The target is adenylate kinase isoenzyme 1.

Target sequence: LRLKLKLASVSGQGFHMPTTGTQCEKIVQKYGYTHLSTGDLLRAEVSSGSARGKMLSEIMEKGQLVPLETVLDMLRDAMVAKVDTSKGFLIDGYPREVKQGEEFERKIGQPTLLLYVDAGPETMTKRLLKRGETSGRVDDNEETIKKRLETYYKATEPVIAFYEKRGIVRKVNAEGSVDDVFSQVCTHLDTLK

Starting minibinder: GIEERFIALLAEIKRRGLDADEAYDAFYDFFLELAEELGDEEELEYMFYYNSYQLELFLAYNQ

The predicted pose of the binder on its target:
């Protein structure tokens, strides 16, 4: 019996959206997926003392950028190591844009489902304006916040379109409570059981 | 170029000890300046997400 590869990728606003991590925790608890975070994999590789970890540590101590192909190789290796025992994989925050998605498909394979967790622009504008009031940042105004959000949404559209063409996008409205958001997540993930 | 400027931003974030929220705010301000300087939105959108992911990895390593 071959393990059906359930590649759920969770993507959302990288901007003041801590609820993505909370949703990943709830998914793992309910469905038992193997949660893979590229940040966690990076830290584990470095701390292991492997040749790859030493190379990555040297690069980052020099203030250089992380080779993204190496991150993808770590992700693939972690998946291979667990493929016979895992109920499926939950990949947190990767891919973020079309080029990463193309590399992911080439090296690993097409995800089964992309969960796109997003609050609407009006909600995000209100959240960011409120943050500015409490943080003391006097140069955060509605016009600047709207420009930042417009850039985010425009950059996100190609990623969504890339995966919508493949029929795997499921949108989750992040405007409700944690439980409301998780209920939507479960509705989508239950289609994979 | 732009890569060198982004690397300088990462060094500044580390030097100042900014938390994640502060680091992302600095990153967005960096890209708003680029948008004003360059005027072309399409490549900026790609570089925005490439560099935001690099920032995420940077924060994961240094925290």
């Amino acid at each position: 019996l071959r393990l059906k590869l359930k590649l759920a990728s969770v993507s959302g606003q990288g901007f003041h959206m801590p609820t993505t991590g909370t949703q990943c925790e709830k998914i793992v608890q309910k469905y038992g997926y193997t949660h893979l975070s590229t940040g966690d994999l990076l830290r584990a590789e470095v701390s292991s003392g492997s040749a790859r970890g030493k190379m990555l540590s040297e690069i980052m101590e020099k203030g250089q950028l992380v080779p993204l192909e190496t991150v993808l190789d770590m992700l693939r290796d972690a998946m291979v190591a667990k493929v016979d025992t895992s109920k499926g994989f939950l990949i947190d925050g990767y891919p973020r844009e079309v080029k990463q998605g193309e590399e992911f498909e080439r090296k690993i394979g097409q995800p089964t489902l992309l969960l796109y967790v997003d609050a609407g622009p009006e909600t995000m504008t209100k959240r960011l304006l409120k943050r500015g009031e409490t943080s003391g940042r006097v140069d955060d105004n509605e016009e600047t916040i709207k420009k930042r959000l417009e850039t985010y949404y425009k950059a996100t559209e190609p990623v969504i379109a890339f995966y919508e063409k493949r029929g795997i996008v499921r949108k989750v409205n992040a405007e409700g409570s944690v439980d409301d958001v998780f209920s939507q997540v479960c509705t989508h993930l239950d289609t994979l059981k | 170029g732009i890569e060198e400027r982004f690397i300088a931003l990462l060094a500044e974030i580390k030097r100042r000890g900014l938390d994640a929220d502060e680091a992302y705010d600095a990153f967005y301000d960096f890209f708003l300046e680029l948008a004003e300087e360059l005027g072309d939105e399409e490549e900026l959108e790609y570089m925005f997400y490439y560099n935001s992911y690099q920032l995420e990895l940077f924060l994961a390593y240094n925290q």

All structures and binding outcomes here are computed predictions, not measurements.

## K14R+L32D

The binder's K14 grazes target E61, while its L32 rests against target R148. Carrying K14R+L32D, the binder is predicted to bind much like the starting sequence, which remains the working design. R14 hydrogen-bonds to the backbone of target M60 and E61, and D32 forms a salt bridge with R148. A hydrogen bond lost between binder Y49 and target T156 may offset these gains.

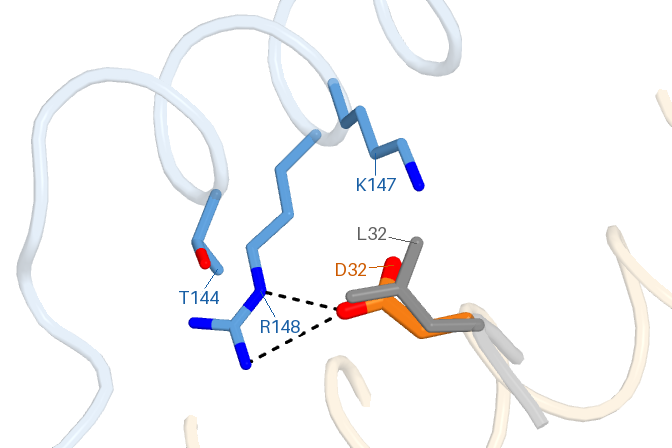
L32D beside target K147 and R148, with the old side chain gray, the new one orange and target residues blue. Dashes in these pictures mark polar contacts in a single prediction; the text follows the consensus of the predictions, so the two can differ.

## L10M

In the binder's first helix, L10 only brushes target L65. L10M weakens predicted affinity. The methionine just reaches target M60, while binder L57 and A60 lose their packing against target T38 and G39. The longer side chain may disturb how the third helix sits.

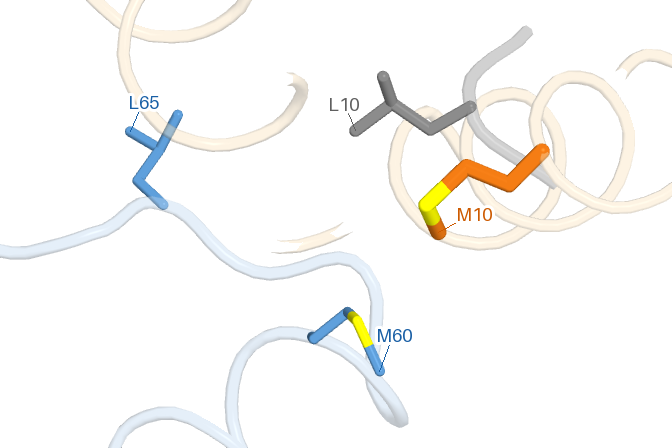
L10M near target M60 and L65.

## D29Y+Y46D

Binder D29 forms salt bridges with target R137 and R148, and binder Y46 lies against target E97 and K99. With D29Y+Y46D, the modelled complex seems about as tightly bound. The binder shifts, Y29 leans on R137, and D46 sits near the similarly charged E97. New packing of binder Y28 and F31 against target Y152 may compensate for the poorer charge pairing.

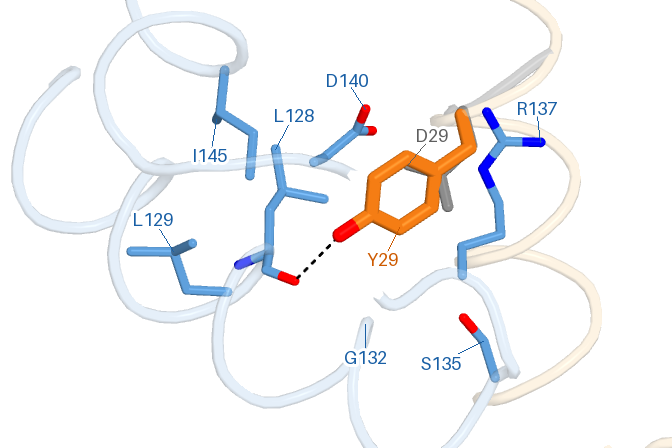
D29Y near target R137 and D140, with the old binder overlaid on the new pose.

## F58W

F58, in the binder's third helix, makes glancing contact with target M60. Carrying F58W, the binder is expected to bind like the working design. The larger ring settles against M60, but the added contact brings no clear benefit.

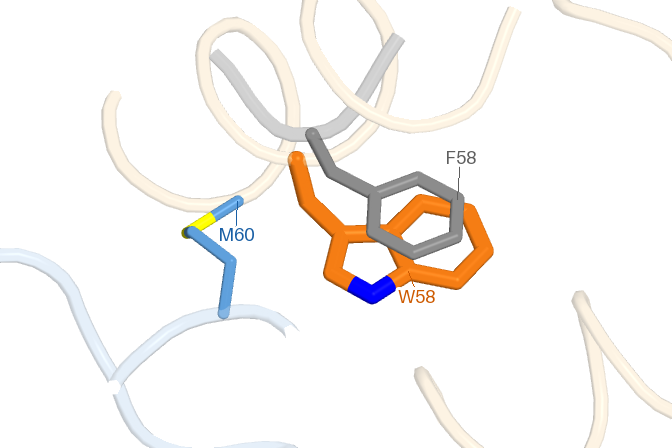
F58W beside target M60.

## Y24H

Y24, in the binder's second helix, has no consistent partner on the target. Y24H leaves predicted affinity essentially as is. The histidine meets target H16, a gain perhaps balanced by packing lost at target K154 and A155.

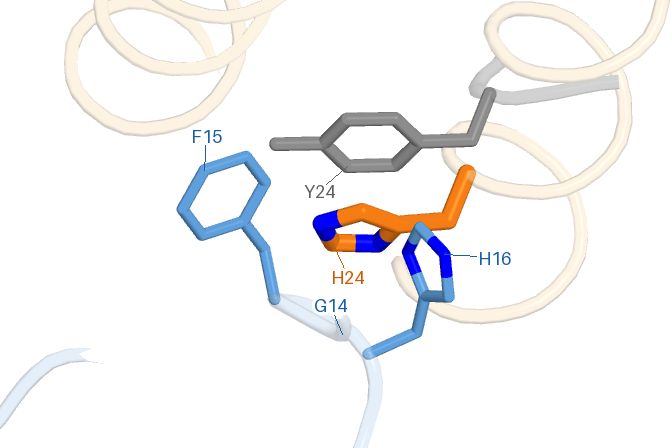
Y24H near target G14, F15 and H16.

## Y53Q

Midway along the third helix, binder Y53 hydrogen-bonds to target T38 and nestles among T38, L68, Y94 and R96. With Y53Q, the modelled complex seems more tightly bound, and this mutant becomes the working design. Glutamine still touches L68 and R96, and it hydrogen-bonds to target Q100 and the backbone of G93. A slim, flexible amide may suit this partly polar pocket better than a bulky ring.

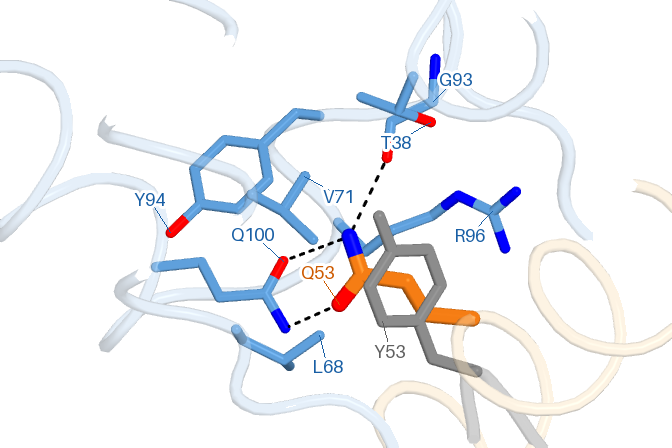
Y53Q among target T38, L68, G93, R96 and Q100.

## E3P

Near the binder's N-terminus, E3 lies against target L65. Carrying E3P, the binder is predicted to bind worse than the working design. Proline makes no lasting target contact, and binder Q53 loses its bond to target G93. Those losses could explain the result, and proline may also alter the start of the helix.

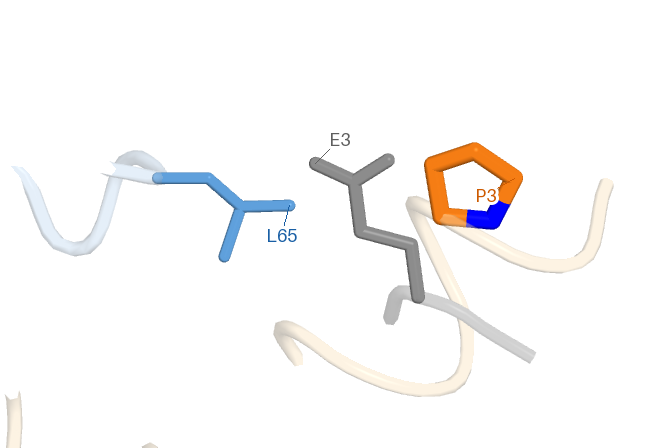
E3P near target L65.

## E45S

Binder E45, early in the third helix, touches target A155 and P158. E45S improves predicted affinity and is carried forward. Serine keeps both contacts and adds a hydrogen bond to the A155 backbone. Its short side chain probably places a donor where glutamate could offer none.

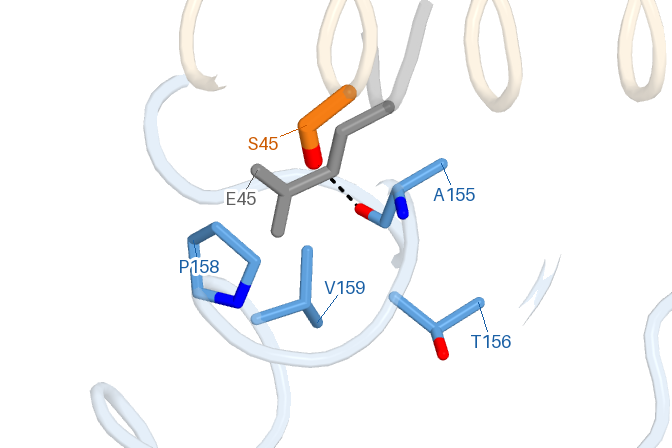
E45S beside target A155 and P158.

## Y28V

In the second helix, binder Y28 rests on target loop residues G14 and F15. With Y28V, the modelled complex seems about as tightly bound, so tyrosine stays. Valine retains the F15 contact while nearby salt bridges rearrange, suggesting that a smaller hydrophobic group can serve here.

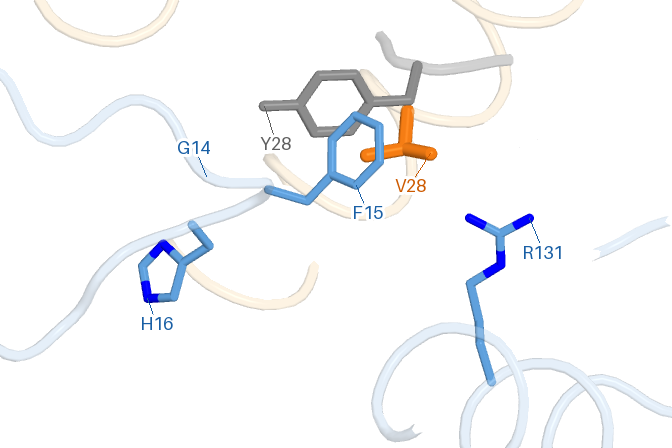
Y28V near target G14 and F15.

## L32V+A35D

Binder L32 now only skims target K147 and T151, and binder A35 just reaches T151. Carrying L32V+A35D, the binder is predicted to bind better, and both mutations join the working design. V32 fits against target K147 and R148, D35 forms a salt bridge with target K154, and binder D25 gains one with R148. A better match to this positively charged helix is the likely reason, though neither mutation can be credited alone.

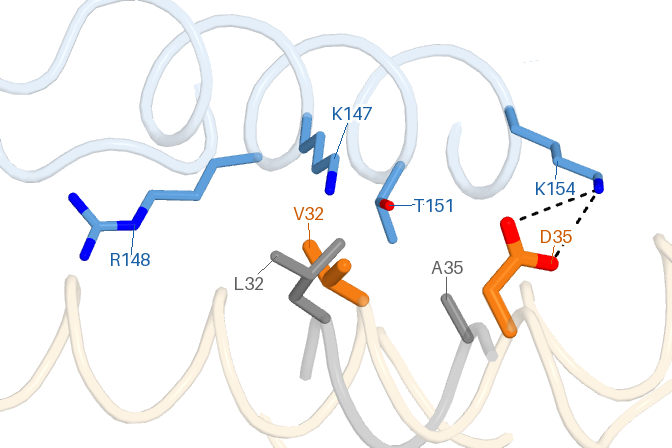
L32V+A35D along target K147, R148, T151 and K154.

## Y50L

In the third helix, binder Y50 sits against target L68. Y50L leaves computed affinity about where it was and is not kept. Leucine makes the same contact, so this spot appears to need only a hydrophobic surface.

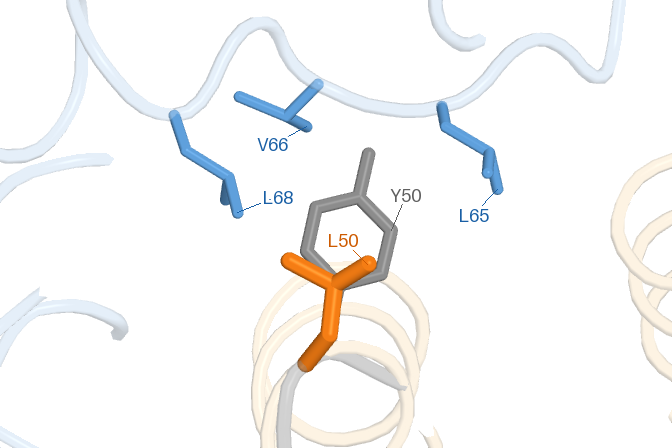
Y50L near target L65, V66 and L68.

## D25H+L44I

Binder D25 pairs with target R131 and R148, while binder L44 touches target K154 and A155. With D25H+L44I, the modelled complex seems more loosely bound. H25 still contacts R148 but forms neither salt bridge, and I44 lets go of A155. Losing an acid between two arginines is a plausible cause, although the isoleucine may contribute.

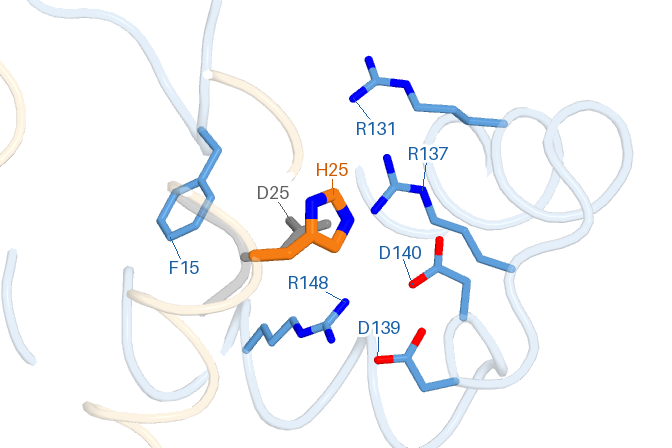
D25H among target R131, R137, D140 and R148.

## E56Y

E56, in the binder's third helix, forms a salt bridge with target R96. Carrying E56Y, the binder is predicted to bind far worse than the working design. Tyrosine lies against target G39 instead, and binder D21 also loses its salt bridge to target R131. The E56 charge pair seems to be an anchor that a large neutral ring cannot replace.

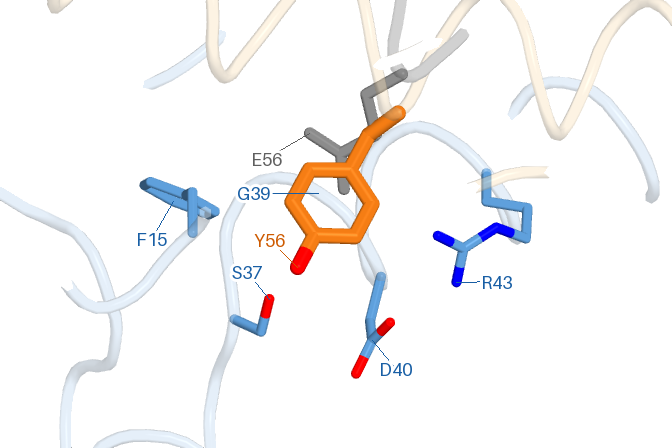
E56Y near target S37, G39 and R43, with the old binder overlaid on the new pose.

## D21N+L44T

Binder D21 has a salt bridge to target R131, and binder L44 rests on target K154 and A155. D21N+L44T weakens predicted affinity. N21 holds R131 through a hydrogen bond without the charge pairing, while T44 has no stable target contact. Either loss could be responsible.

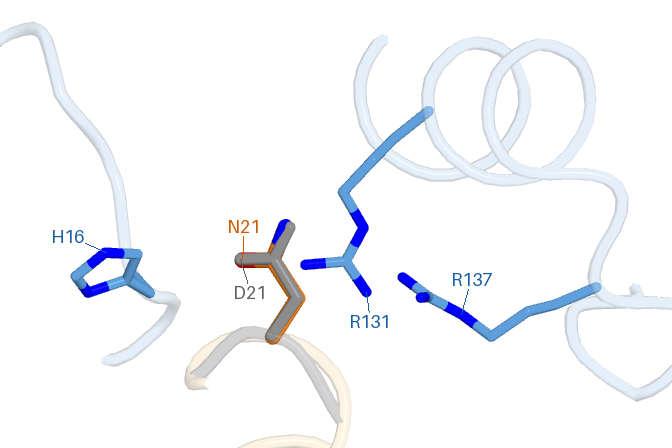
D21N near target H16, R131 and R137.

## A20T+Y49G

Binder A20 grazes target H16. Binder Y49 spreads across target R96, E97, A155, T156 and V159, hydrogen-bonding to T156. With A20T+Y49G, the modelled complex seems more tightly bound, and the pair enters the working design.

T20 now sits against H16, G49 hardly meets the target, and binder Q53 switches its hydrogen bond from target Q100 to T38. The contacts do not readily explain the gain. Removing the ring might let the helix settle differently, but neither mutation is tested alone.

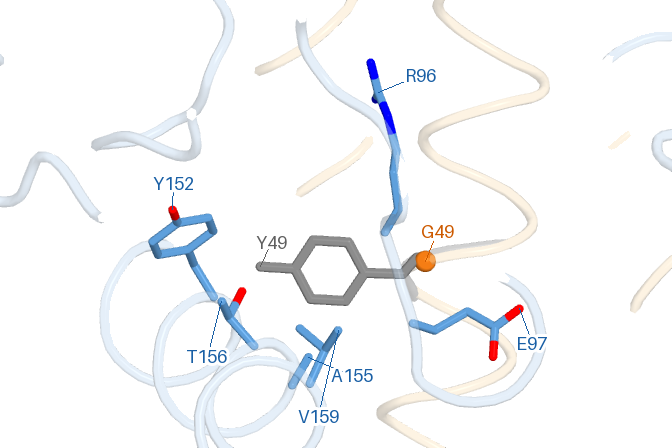
Y49G near target R96, E97, A155 and T156.

## Y28S+F31Y

Binder Y28 now hydrogen-bonds to the backbone of target G14 and touches G14, R148 and Y152, while binder F31 brushes target T151. Carrying Y28S+F31Y, the binder is expected to bind worse than the working design. S28 keeps only the R148 contact, and Y31 remains peripheral. Since valine was tolerated earlier, serine may be too small or polar for position 28, though F31Y could share the blame.

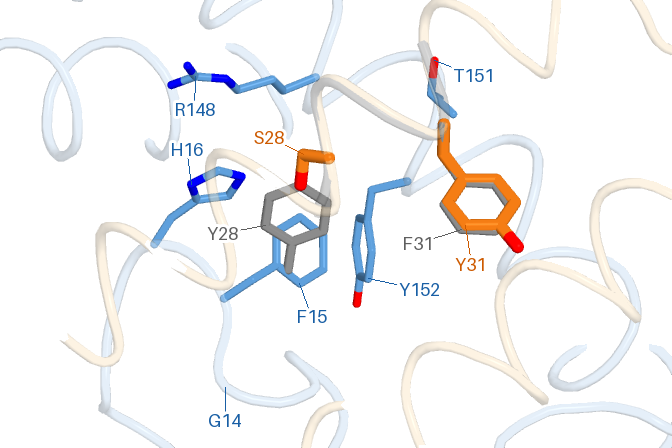
Y28S+F31Y near target G14, R148, T151 and Y152.

## E41V

At the start of the third helix, binder E41 leans on target K154. E41V leaves predicted affinity roughly unchanged and is not kept. Valine touches the same lysine, suggesting that charge matters little at this position.

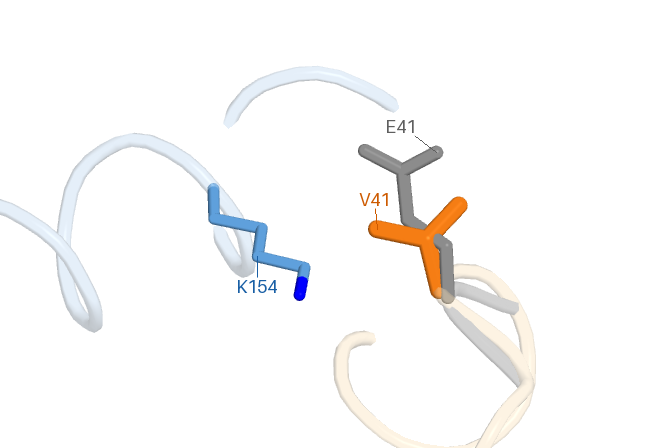
E41V beside target K154.

## L10Y+A60Q

Binder L10 lightly contacts target L65. Binder A60 tucks against target G39 and R43, with its backbone hydrogen-bonded to R43. With L10Y+A60Q, the modelled complex seems far more loosely bound. Y10 presses on L65 and Q60 bonds to the G39 backbone, but binder Q53 and E56 lose packing against target L68 and R96. Extra bulk at either site may unseat the third helix.

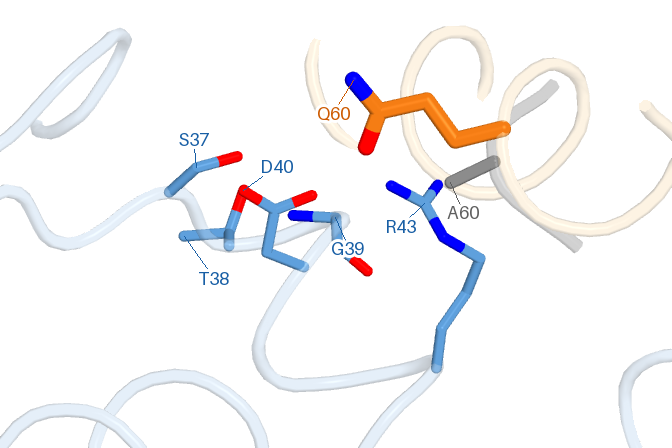
A60Q beside target G39, D40 and R43.

## The resulting design

The best design overall carries A20T+L32V+A35D+E45S+Y49G+Y53Q. It has a confidently modelled interface and is predicted to bind far better than the start.

Final sequence: GIEERFIALLAEIKRRGLDTDEAYDAFYDFFVELDEELGDEEELSYMFGYNSQQLELFLAYNQ

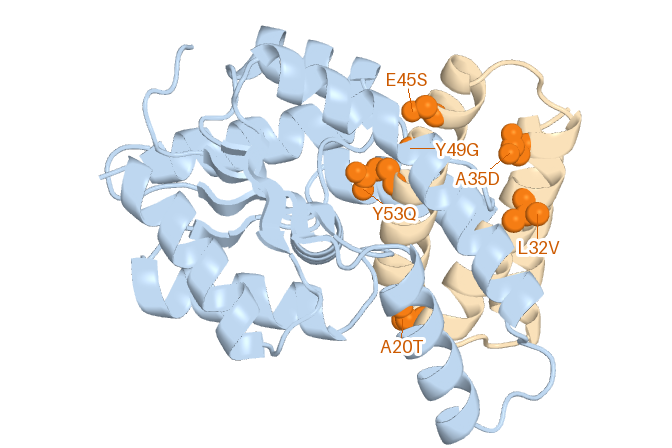
The final complex, with the target pale blue, the binder pale orange and side chains that differ from the start as orange spheres.

## What this target wants

Along the binder's second helix, the predictions favor acids facing the target's basic residues. Binder D21, D25 and D29 meet the cluster of target R131, R137 and R148, and binder D35 meets target K154, although these acids were varied only in paired mutants. Among them, binder position 28 appears to need some hydrophobic bulk.

On the third helix, the clearest preferences are an acid at 56 for target R96, glutamine over tyrosine at 53, and serine at 45 for the backbone of target A155. Leucine at 44 and a small residue at 60 also look worth keeping, while a ring at 49 is dispensable. Binder Q54, L57 and Y61 contact the target around L42, M60 and V66, but were never varied.

The predictions argue against proline at binder position 3, replacing L10 with longer side chains, and trading the E56 salt bridge for bulk. They also favor judging each new contact by what it displaces, since several mutants add local interactions with no gain in predicted affinity.